We start with an 85-residue minibinder, modelled with one helix and one strand lying against a CinA family protein from Mycolicibacterium, or possibly a single domain of it. Every structure and binding effect here is a model's prediction, not a laboratory measurement.

The target: MDDPLVSDDARALVADLTVRGQTVATAESLTAGLLAATLAVGARQRCGATWGVGLTGVAGPEPHGGHPVGTVFLGVAGPVDTDVVRLVLEGTRWDIRVSAVHAAITGLRRFIGQH

The starting design: MNNIEAIFLLMLDLLDALEEAAGEDDEEIKKIAEKYMKKMWKLSKNVFPVVQFKSKEAGKIIEVVQLKNGKIKVEIKKEEEEEEQ

Backbone model:
């Protein structure tokens, strides 16, 4: 099987948002650091969305900000709370990007479900 | 590939394209941003991409925001200069 879990989580996320009449703003930046929560909150506020997601440090081929290659910070923001998750992802540049996307989708679904 | 997965990946592609194009004039950068943002807008009405890119080489800070009305805001700032001191 190619990529069985990502498609299911993504479909469930879209379905959840649609049923709830909710929206998500996503911010992505190559400027690495511990700004993922700020990106998530800022995206949510600027777009007037229900939820915000921030991804920073999605890998280039070299270490960034004192972190090893593949370090990604995922921020999620809702009306009340925010959360930040530090990920160390492996593989090629493409593998790391796909894994970061998977983590963002799964993480957002989990965050929404806790609400 | 689900549409929201495609949007996330297109945002990363846009970051790559902006990095390569940061040395171009602002109108070329805006055209690139609009191209990618339009693709993402066709995929979902529930997702609002925001892309931020800072180019040290070109001295620019680029921000691209999807608005709820379907319009796109592109802001390009010059990252200099210590003129005042």
């Amino acid at each position: 099987m190619d990529d069985p879990l990502v498609s299911d989580d993504a479909r469930a996320l879209v379905a959840d948002l649609t049923v709830r009449g909710q929206t998500v703003a996503t911010a992505e930046s190559l400027t690495a650091g511990l700004l993922a929560a700020t990106l998530a909150v800022g995206a949510r506020q600027r777009c007037g969305a229900t939820w915000g997601v921030g991804l920073t440090g999605v890998a280039g081929p070299e270490p960034h900000g004192g972190h090893p290659v593949g370090t990604v910070f995922l921020g999620v923001a809702g009306p009340v709370d925010t959360d930040v998750v530090r990920l160390v992802l492996e593989g090629t540049r493409w593998d790391i990007r796909v894994s970061a996307v998977h983590a963002a989708i799964t993480g957002l679904r989990r965050f929404i479900g806790q609400h | 590939m689900n549409n929201i997965e495609a949007i996330f990946l297109l945002m990363l592609d846009l970051l790559d394209a902006l990095e390569e194009a940061a040395g171009e004039d602002d109108e070329e950068i805006k055209k690139i941003a609009e191209k990618y943002m339009k693709k993402m807008w066709k995929l979902s009405k529930n997702v609002f991409p925001v892309v931020q890119f800072k180019s040290k080489e070109a001295g620019k800070i680029i921000e691209v925001v999807q608005l709820k009305n379907g319009k796109i805001k592109v802001e390009i700032k010059k990252e200099e200069e210590e003129e005042e001191q």

The binder's first strand pairs, backbone to backbone, with the target strand running from Val24 to Glu28. Alongside it, the first helix presents Phe8, Leu9, Met11 and Leu12 to that strand and to the target helix bearing Trp94 and Val101. Two charged contacts flank this core: binder Asp16 with target Arg93 and Arg97, and binder Glu63 with target Arg46. Each mutant is built on the best design so far, and every change is to the binder.

We begin with L15A, N46H and F53Y: predicted binding is about level with the starting design. Ala15 touches target Leu30 instead of Glu28, and Tyr53 rests on Leu30 as phenylalanine did. His46 keeps its backbone pairing and also reaches target Leu17 and Thr18. The added contacts bring no net benefit, so we keep the original.

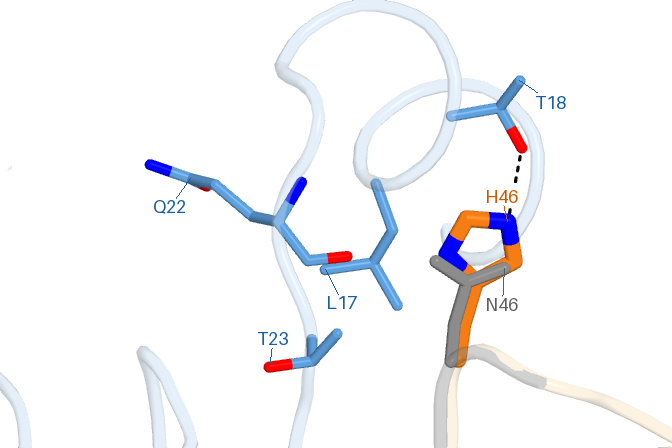
N46H beside target Leu17, Thr18, Gln22 and Thr23, with the old side chain gray, the new one orange and the target's residues blue. The close-ups each come from a single predicted structure, whose polar contacts are dashed; only those that persist from model to model count as bonds in the text.

The mutant L9F shows essentially no change in predicted affinity. Leucine lies against target Trp94 and Val101, and the ring keeps both while adding Val98. This greasy patch seems to accept either side chain, and Leu9 stays.

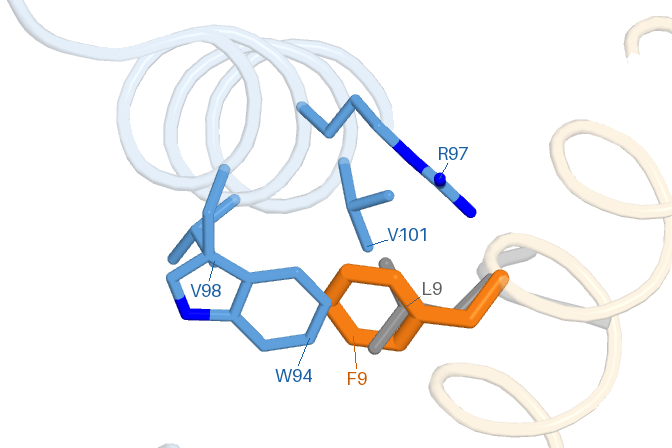
L9F with target Trp94, Arg97, Val98 and Val101.

Next come M11Y, N46T and Q66W, predicted to bind far more loosely than the best design so far. The model cannot place this mutant reliably, so we have no new contacts to read. Met11 had been lying across target Thr26, Ala27 and Glu28, where a rigid ring may fit poorly, but any of the changes could be responsible.

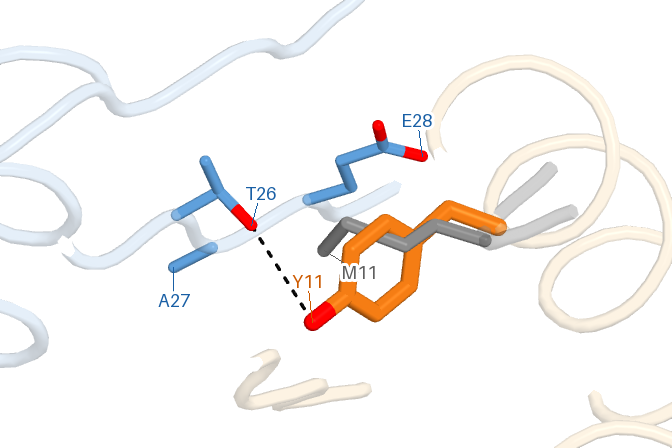
M11Y with target Thr26, Ala27 and Glu28.

With L12F on the binder, predicted binding goes up. Leucine touched target Glu28, Val58 and Arg97. Phenylalanine trades Val58 for Val101, and a backbone hydrogen bond to Glu28 appears. The broad, flat ring probably fills the space between the target's strand and helix more fully. This becomes the best design so far.

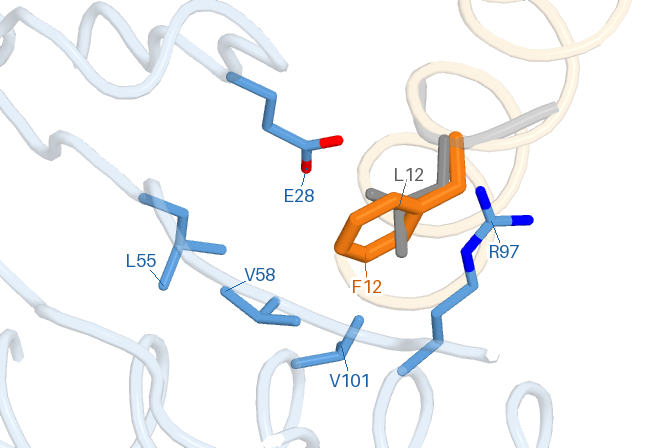
L12F among target Glu28, Leu55, Val58, Arg97 and Val101.

The mutant D16H gives a loss in predicted affinity. Aspartate forms salt bridges with target Arg93 and Arg97, whereas histidine, usually uncharged, only grazes them. Since nothing else is changed, we have good reason to think those arginines favor a negative partner. We keep Asp16.

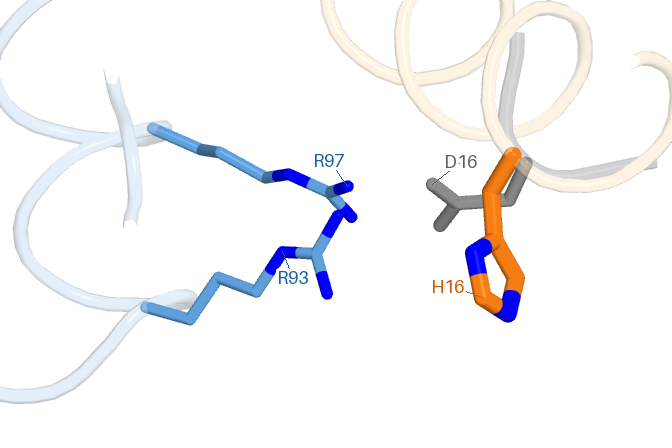
D16H facing target Arg93 and Arg97.

Now take L9G, P49Y and V51I, which are expected to bind much more weakly. No dependable arrangement of the complex emerges. Glycine removes the side chain that covered target Trp94, Val98 and Val101, and it also tends to destabilize helices. That is a plausible cause, though the two strand changes, at positions that only skimmed the target, may contribute.

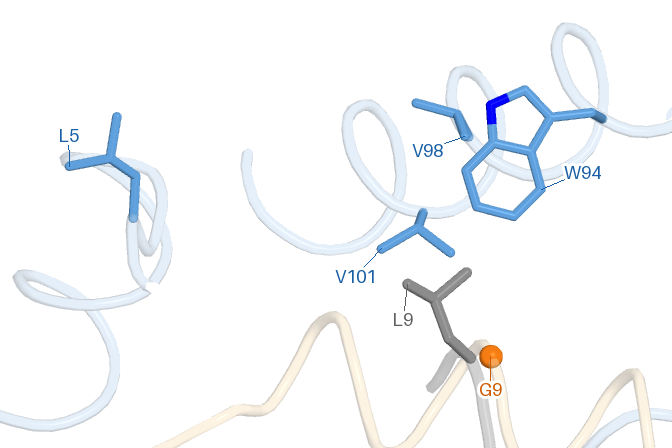
L9G with target Leu5, Trp94, Val98 and Val101.

With F8V, F12Y and E63Q, computed binding goes down. Phe8 spanned a hydrophobic patch including target Val53, Leu55, Val101 and Ile105, of which valine reaches only Val101. Tyr12 loses Val101 and the backbone hydrogen bond to target Glu28. Gln63 reduces the salt bridge with target Arg46 to a hydrogen bond. Each gives something up, and we cannot divide the cost among them.

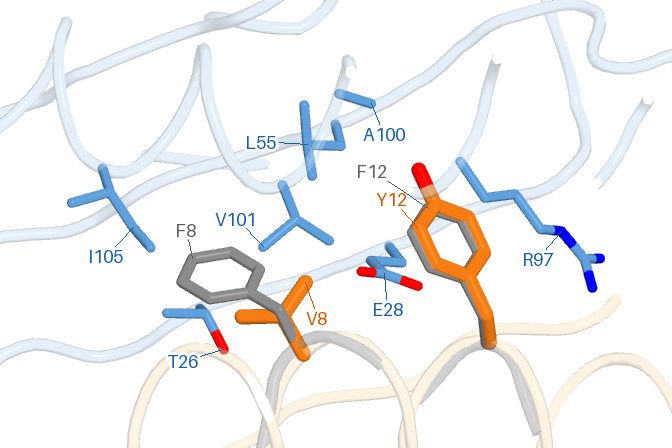
F8V and F12Y among target Thr26, Glu28, Leu55, Arg97, Ala100, Val101 and Ile105.

The mutant combining E5P, F12A and Q52K shows a large loss in predicted affinity. Proline gives up the hydrogen bond that Glu5 makes to target His102 in the best design so far. Ala12 retains only target Arg97, and Lys52 loses backbone pairing with target Leu30. Removing the ring that helped earlier probably accounts for part of the drop.

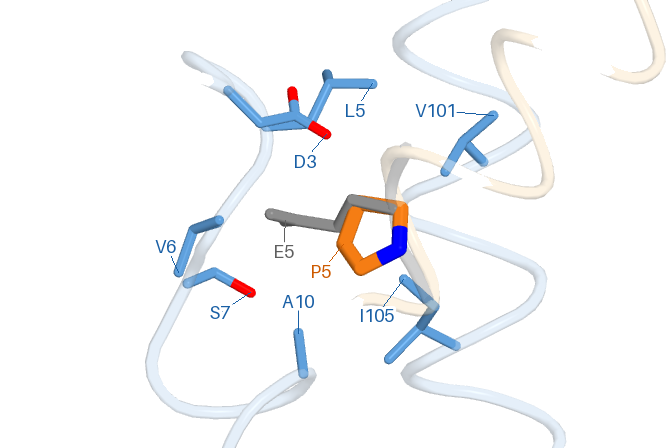
E5P near target Asp3, Leu5, Val6, Ser7, Ala10, Val101 and Ile105.

Consider M11Y, V50F and F53L, modelled as far looser than the best design so far. Tyr11 keeps target Glu28 but loses Thr26 and Ala27. Phe50 reaches target Arg46 while dropping its backbone pairing with Glu28, and Leu53 lets go of target Leu30. The two new rings may be prying the paired strands apart.

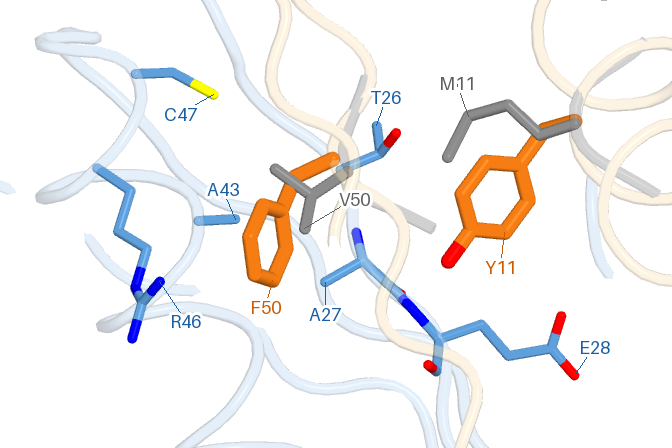
V50F and M11Y with target Thr26, Ala27, Glu28, Ala43, Arg46 and Cys47.

With F12E, L15F and V51Y, predicted binding falls sharply. The model settles on no reliable placement, so we can only reason from the old contacts. Glutamate replaces a well-packed ring with a negative charge beside target Glu28, itself negative. The larger residues at binder positions 15 and 51 could crowd the same spot.

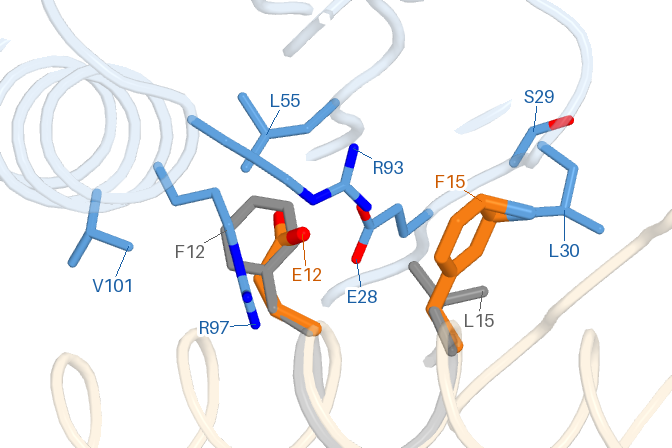
F12E and L15F with target Glu28, Ser29, Leu30, Leu55, Arg93, Arg97 and Val101.

The mutant carrying L9K, L15M and N46D loses predicted affinity. Lysine makes no lasting contact with the greasy patch around target Trp94, and Met15 keeps target Leu30 but loses Glu28. Asp46 preserves the contacts asparagine had. Neighboring binder residues Glu5, Phe8 and Phe12 also shed contacts, suggesting that the helix sits less snugly.

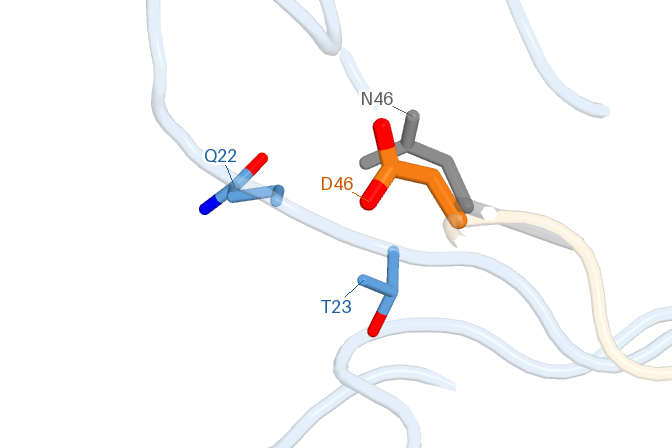
N46D beside target Gln22 and Thr23.

Then we have E79G, probably indistinguishable in modelled binding from the best design so far. This position, in the binder's third helix, has no stable contact with the target before or after. The change is not carried forward.

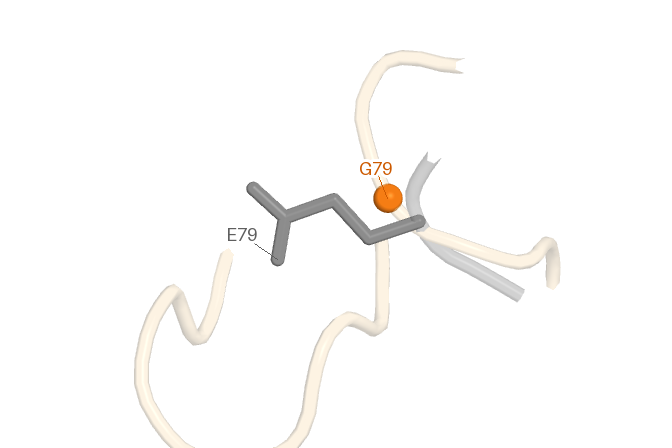
E79G, with no target residue near enough to be drawn.

With L15I, D16E and V51P, predicted binding drops steeply. The complex is too uncertain to give us contacts. Proline lacks a backbone hydrogen-bond donor and could distort the binder strand that pairs with the target. Glu16 keeps the charge facing target Arg93 and Arg97 but lengthens its reach, while branched isoleucine suits a helix less well than leucine. None is tested alone.

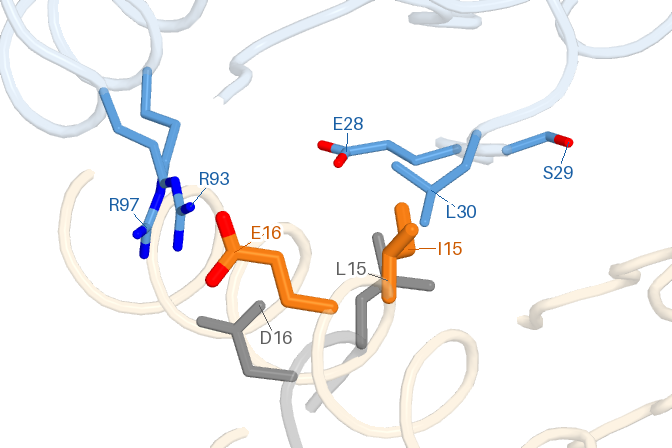
L15I and D16E with target Glu28, Ser29, Leu30, Arg93 and Arg97.

The mutant with F8M, M11Q and Q52I shows a gain in predicted affinity. Met8 touches less than phenylalanine did, keeping target Thr26 and Val101. Gln11 hydrogen bonds to both the side chain and backbone of Thr26, which methionine did not. Ile52 gives up pairing with target Leu30 but packs against Leu39. The new polar and hydrophobic contacts plausibly outweigh the losses, though credit belongs to the set. All three go into the best design so far.

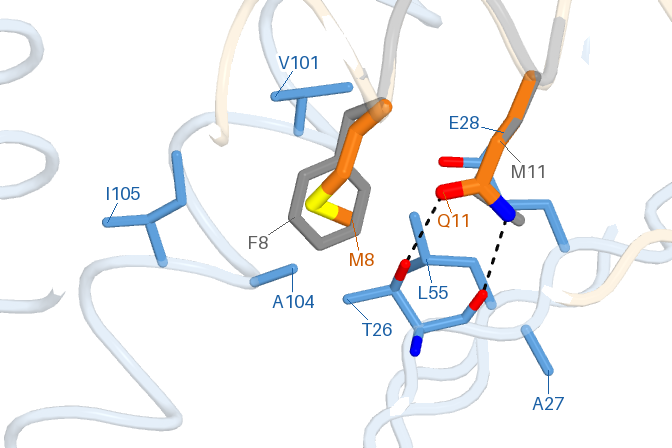
F8M and M11Q among target Thr26, Ala27, Glu28, Leu55, Val101, Ala104 and Ile105.

Now look at N2D, K68R and Q85S, expected to bind about as well as the best design so far. Asp2 shifts from target Arg11 to Ala10, Arg68 adds a hydrogen bond to the backbone of target Gly48, and position 85 stays out of contact. These adjustments at the rim make no clear difference, and we leave them behind.

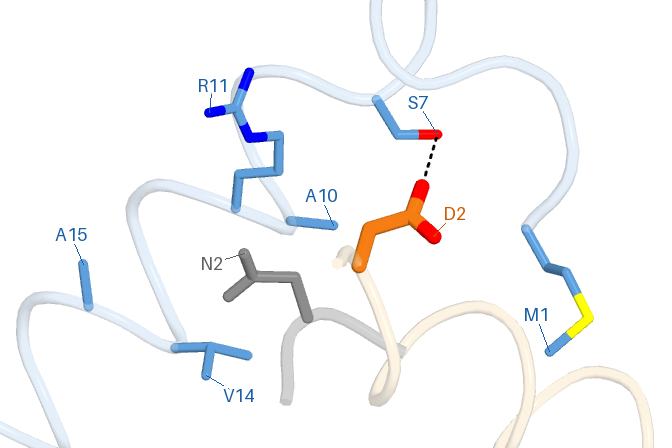
N2D near target Met1, Ser7, Ala10, Arg11, Val14 and Ala15.

With Q11Y, N46E and V47L, computed binding is far lower. The model offers no trustworthy complex. The changes remove the glutamine bonded to target Thr26 and alter both binder residues that meet target Val24. Every mutant with Tyr11 has fared badly, which casts suspicion on the ring, although it always comes with other changes.

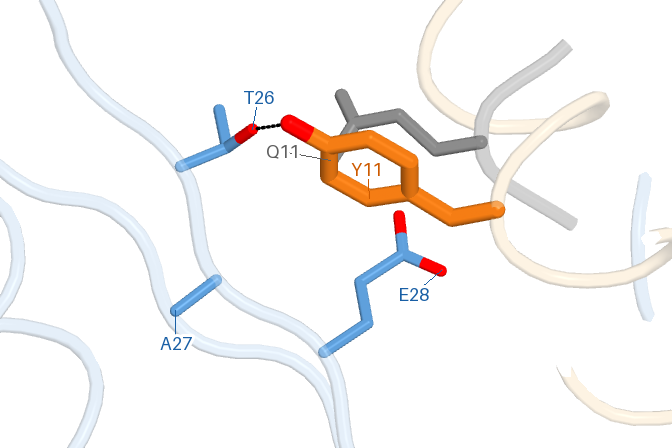
Q11Y with target Thr26, Ala27 and Glu28.

The mutant combining M37F, E63W and K68P gains predicted affinity. Trp63 exchanges the salt bridge to target Arg46 for packing against Leu39, Gly42 and Arg46 itself. Glycine has no side chain, so it leaves room for a large ring to lie against the target helix. Phe37 makes no persistent target contact, and Pro68 only brushes target Cys47. We carry all three forward as the best design so far.

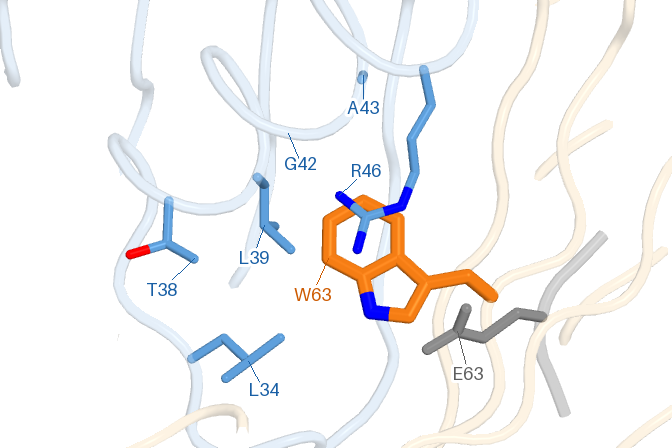
E63W with target Leu34, Thr38, Leu39, Gly42, Ala43 and Arg46.

Take W63A, predicted to bind more loosely than the best design so far. Alanine loses all of the ring's contacts, and binder Ile52 slips off target Ala27. An unfavorable approach between binder Lys77 and target Arg46 also disappears, but evidently does not compensate. This single change supports a contribution from the tryptophan itself, and we keep it.

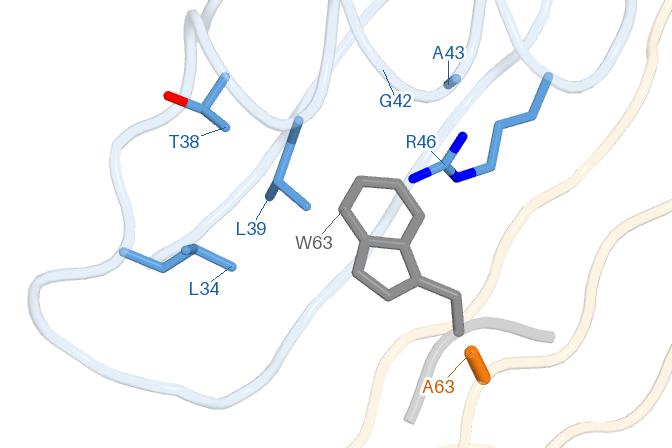
W63A with target Leu34, Thr38, Leu39, Gly42, Ala43 and Arg46.

The best design overall therefore carries F8M, M11Q, L12F, M37F, Q52I, E63W and K68P. It is predicted to bind far better than the start, and its interface is modelled with confidence.

Its sequence: MNNIEAIMLLQFDLLDALEEAAGEDDEEIKKIAEKYFKKMWKLSKNVFPVVIFKSKEAGKIIWVVQLPNGKIKVEIKKEEEEEEQ

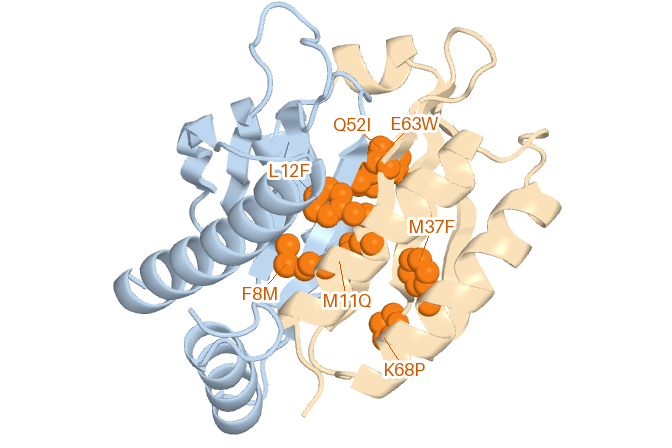
The final complex, with the target pale blue, the binder pale orange and side chains that differ from the start as orange spheres.

So what does this target want? The predictions favor a binder strand, from positions 46 to 52, paired with target Val24 through Glu28, and a hydrophobic helix face packed beside it. Single changes give the firmest support to three binder side chains: phenylalanine at 12 between target Glu28, Arg97 and Val101; aspartate at 16 facing target Arg93 and Arg97; and tryptophan at 63 over target Leu39, Gly42 and Arg46. Binder position 9 accepts leucine or phenylalanine against target Trp94. Favored as a group are methionine at 8, glutamine at 11 bonding to target Thr26, and isoleucine at 52 against target Leu39.

The predictions argue against removing the charge at binder position 16 or the ring at 63. Less certainly, because these come in combinations, they disfavor tiny or charged residues at 9 and 12, tyrosine at 11, and added bulk or proline at 50 and 51 in the pairing strand. Extra contacts at the rim, on their own, earn little in these models.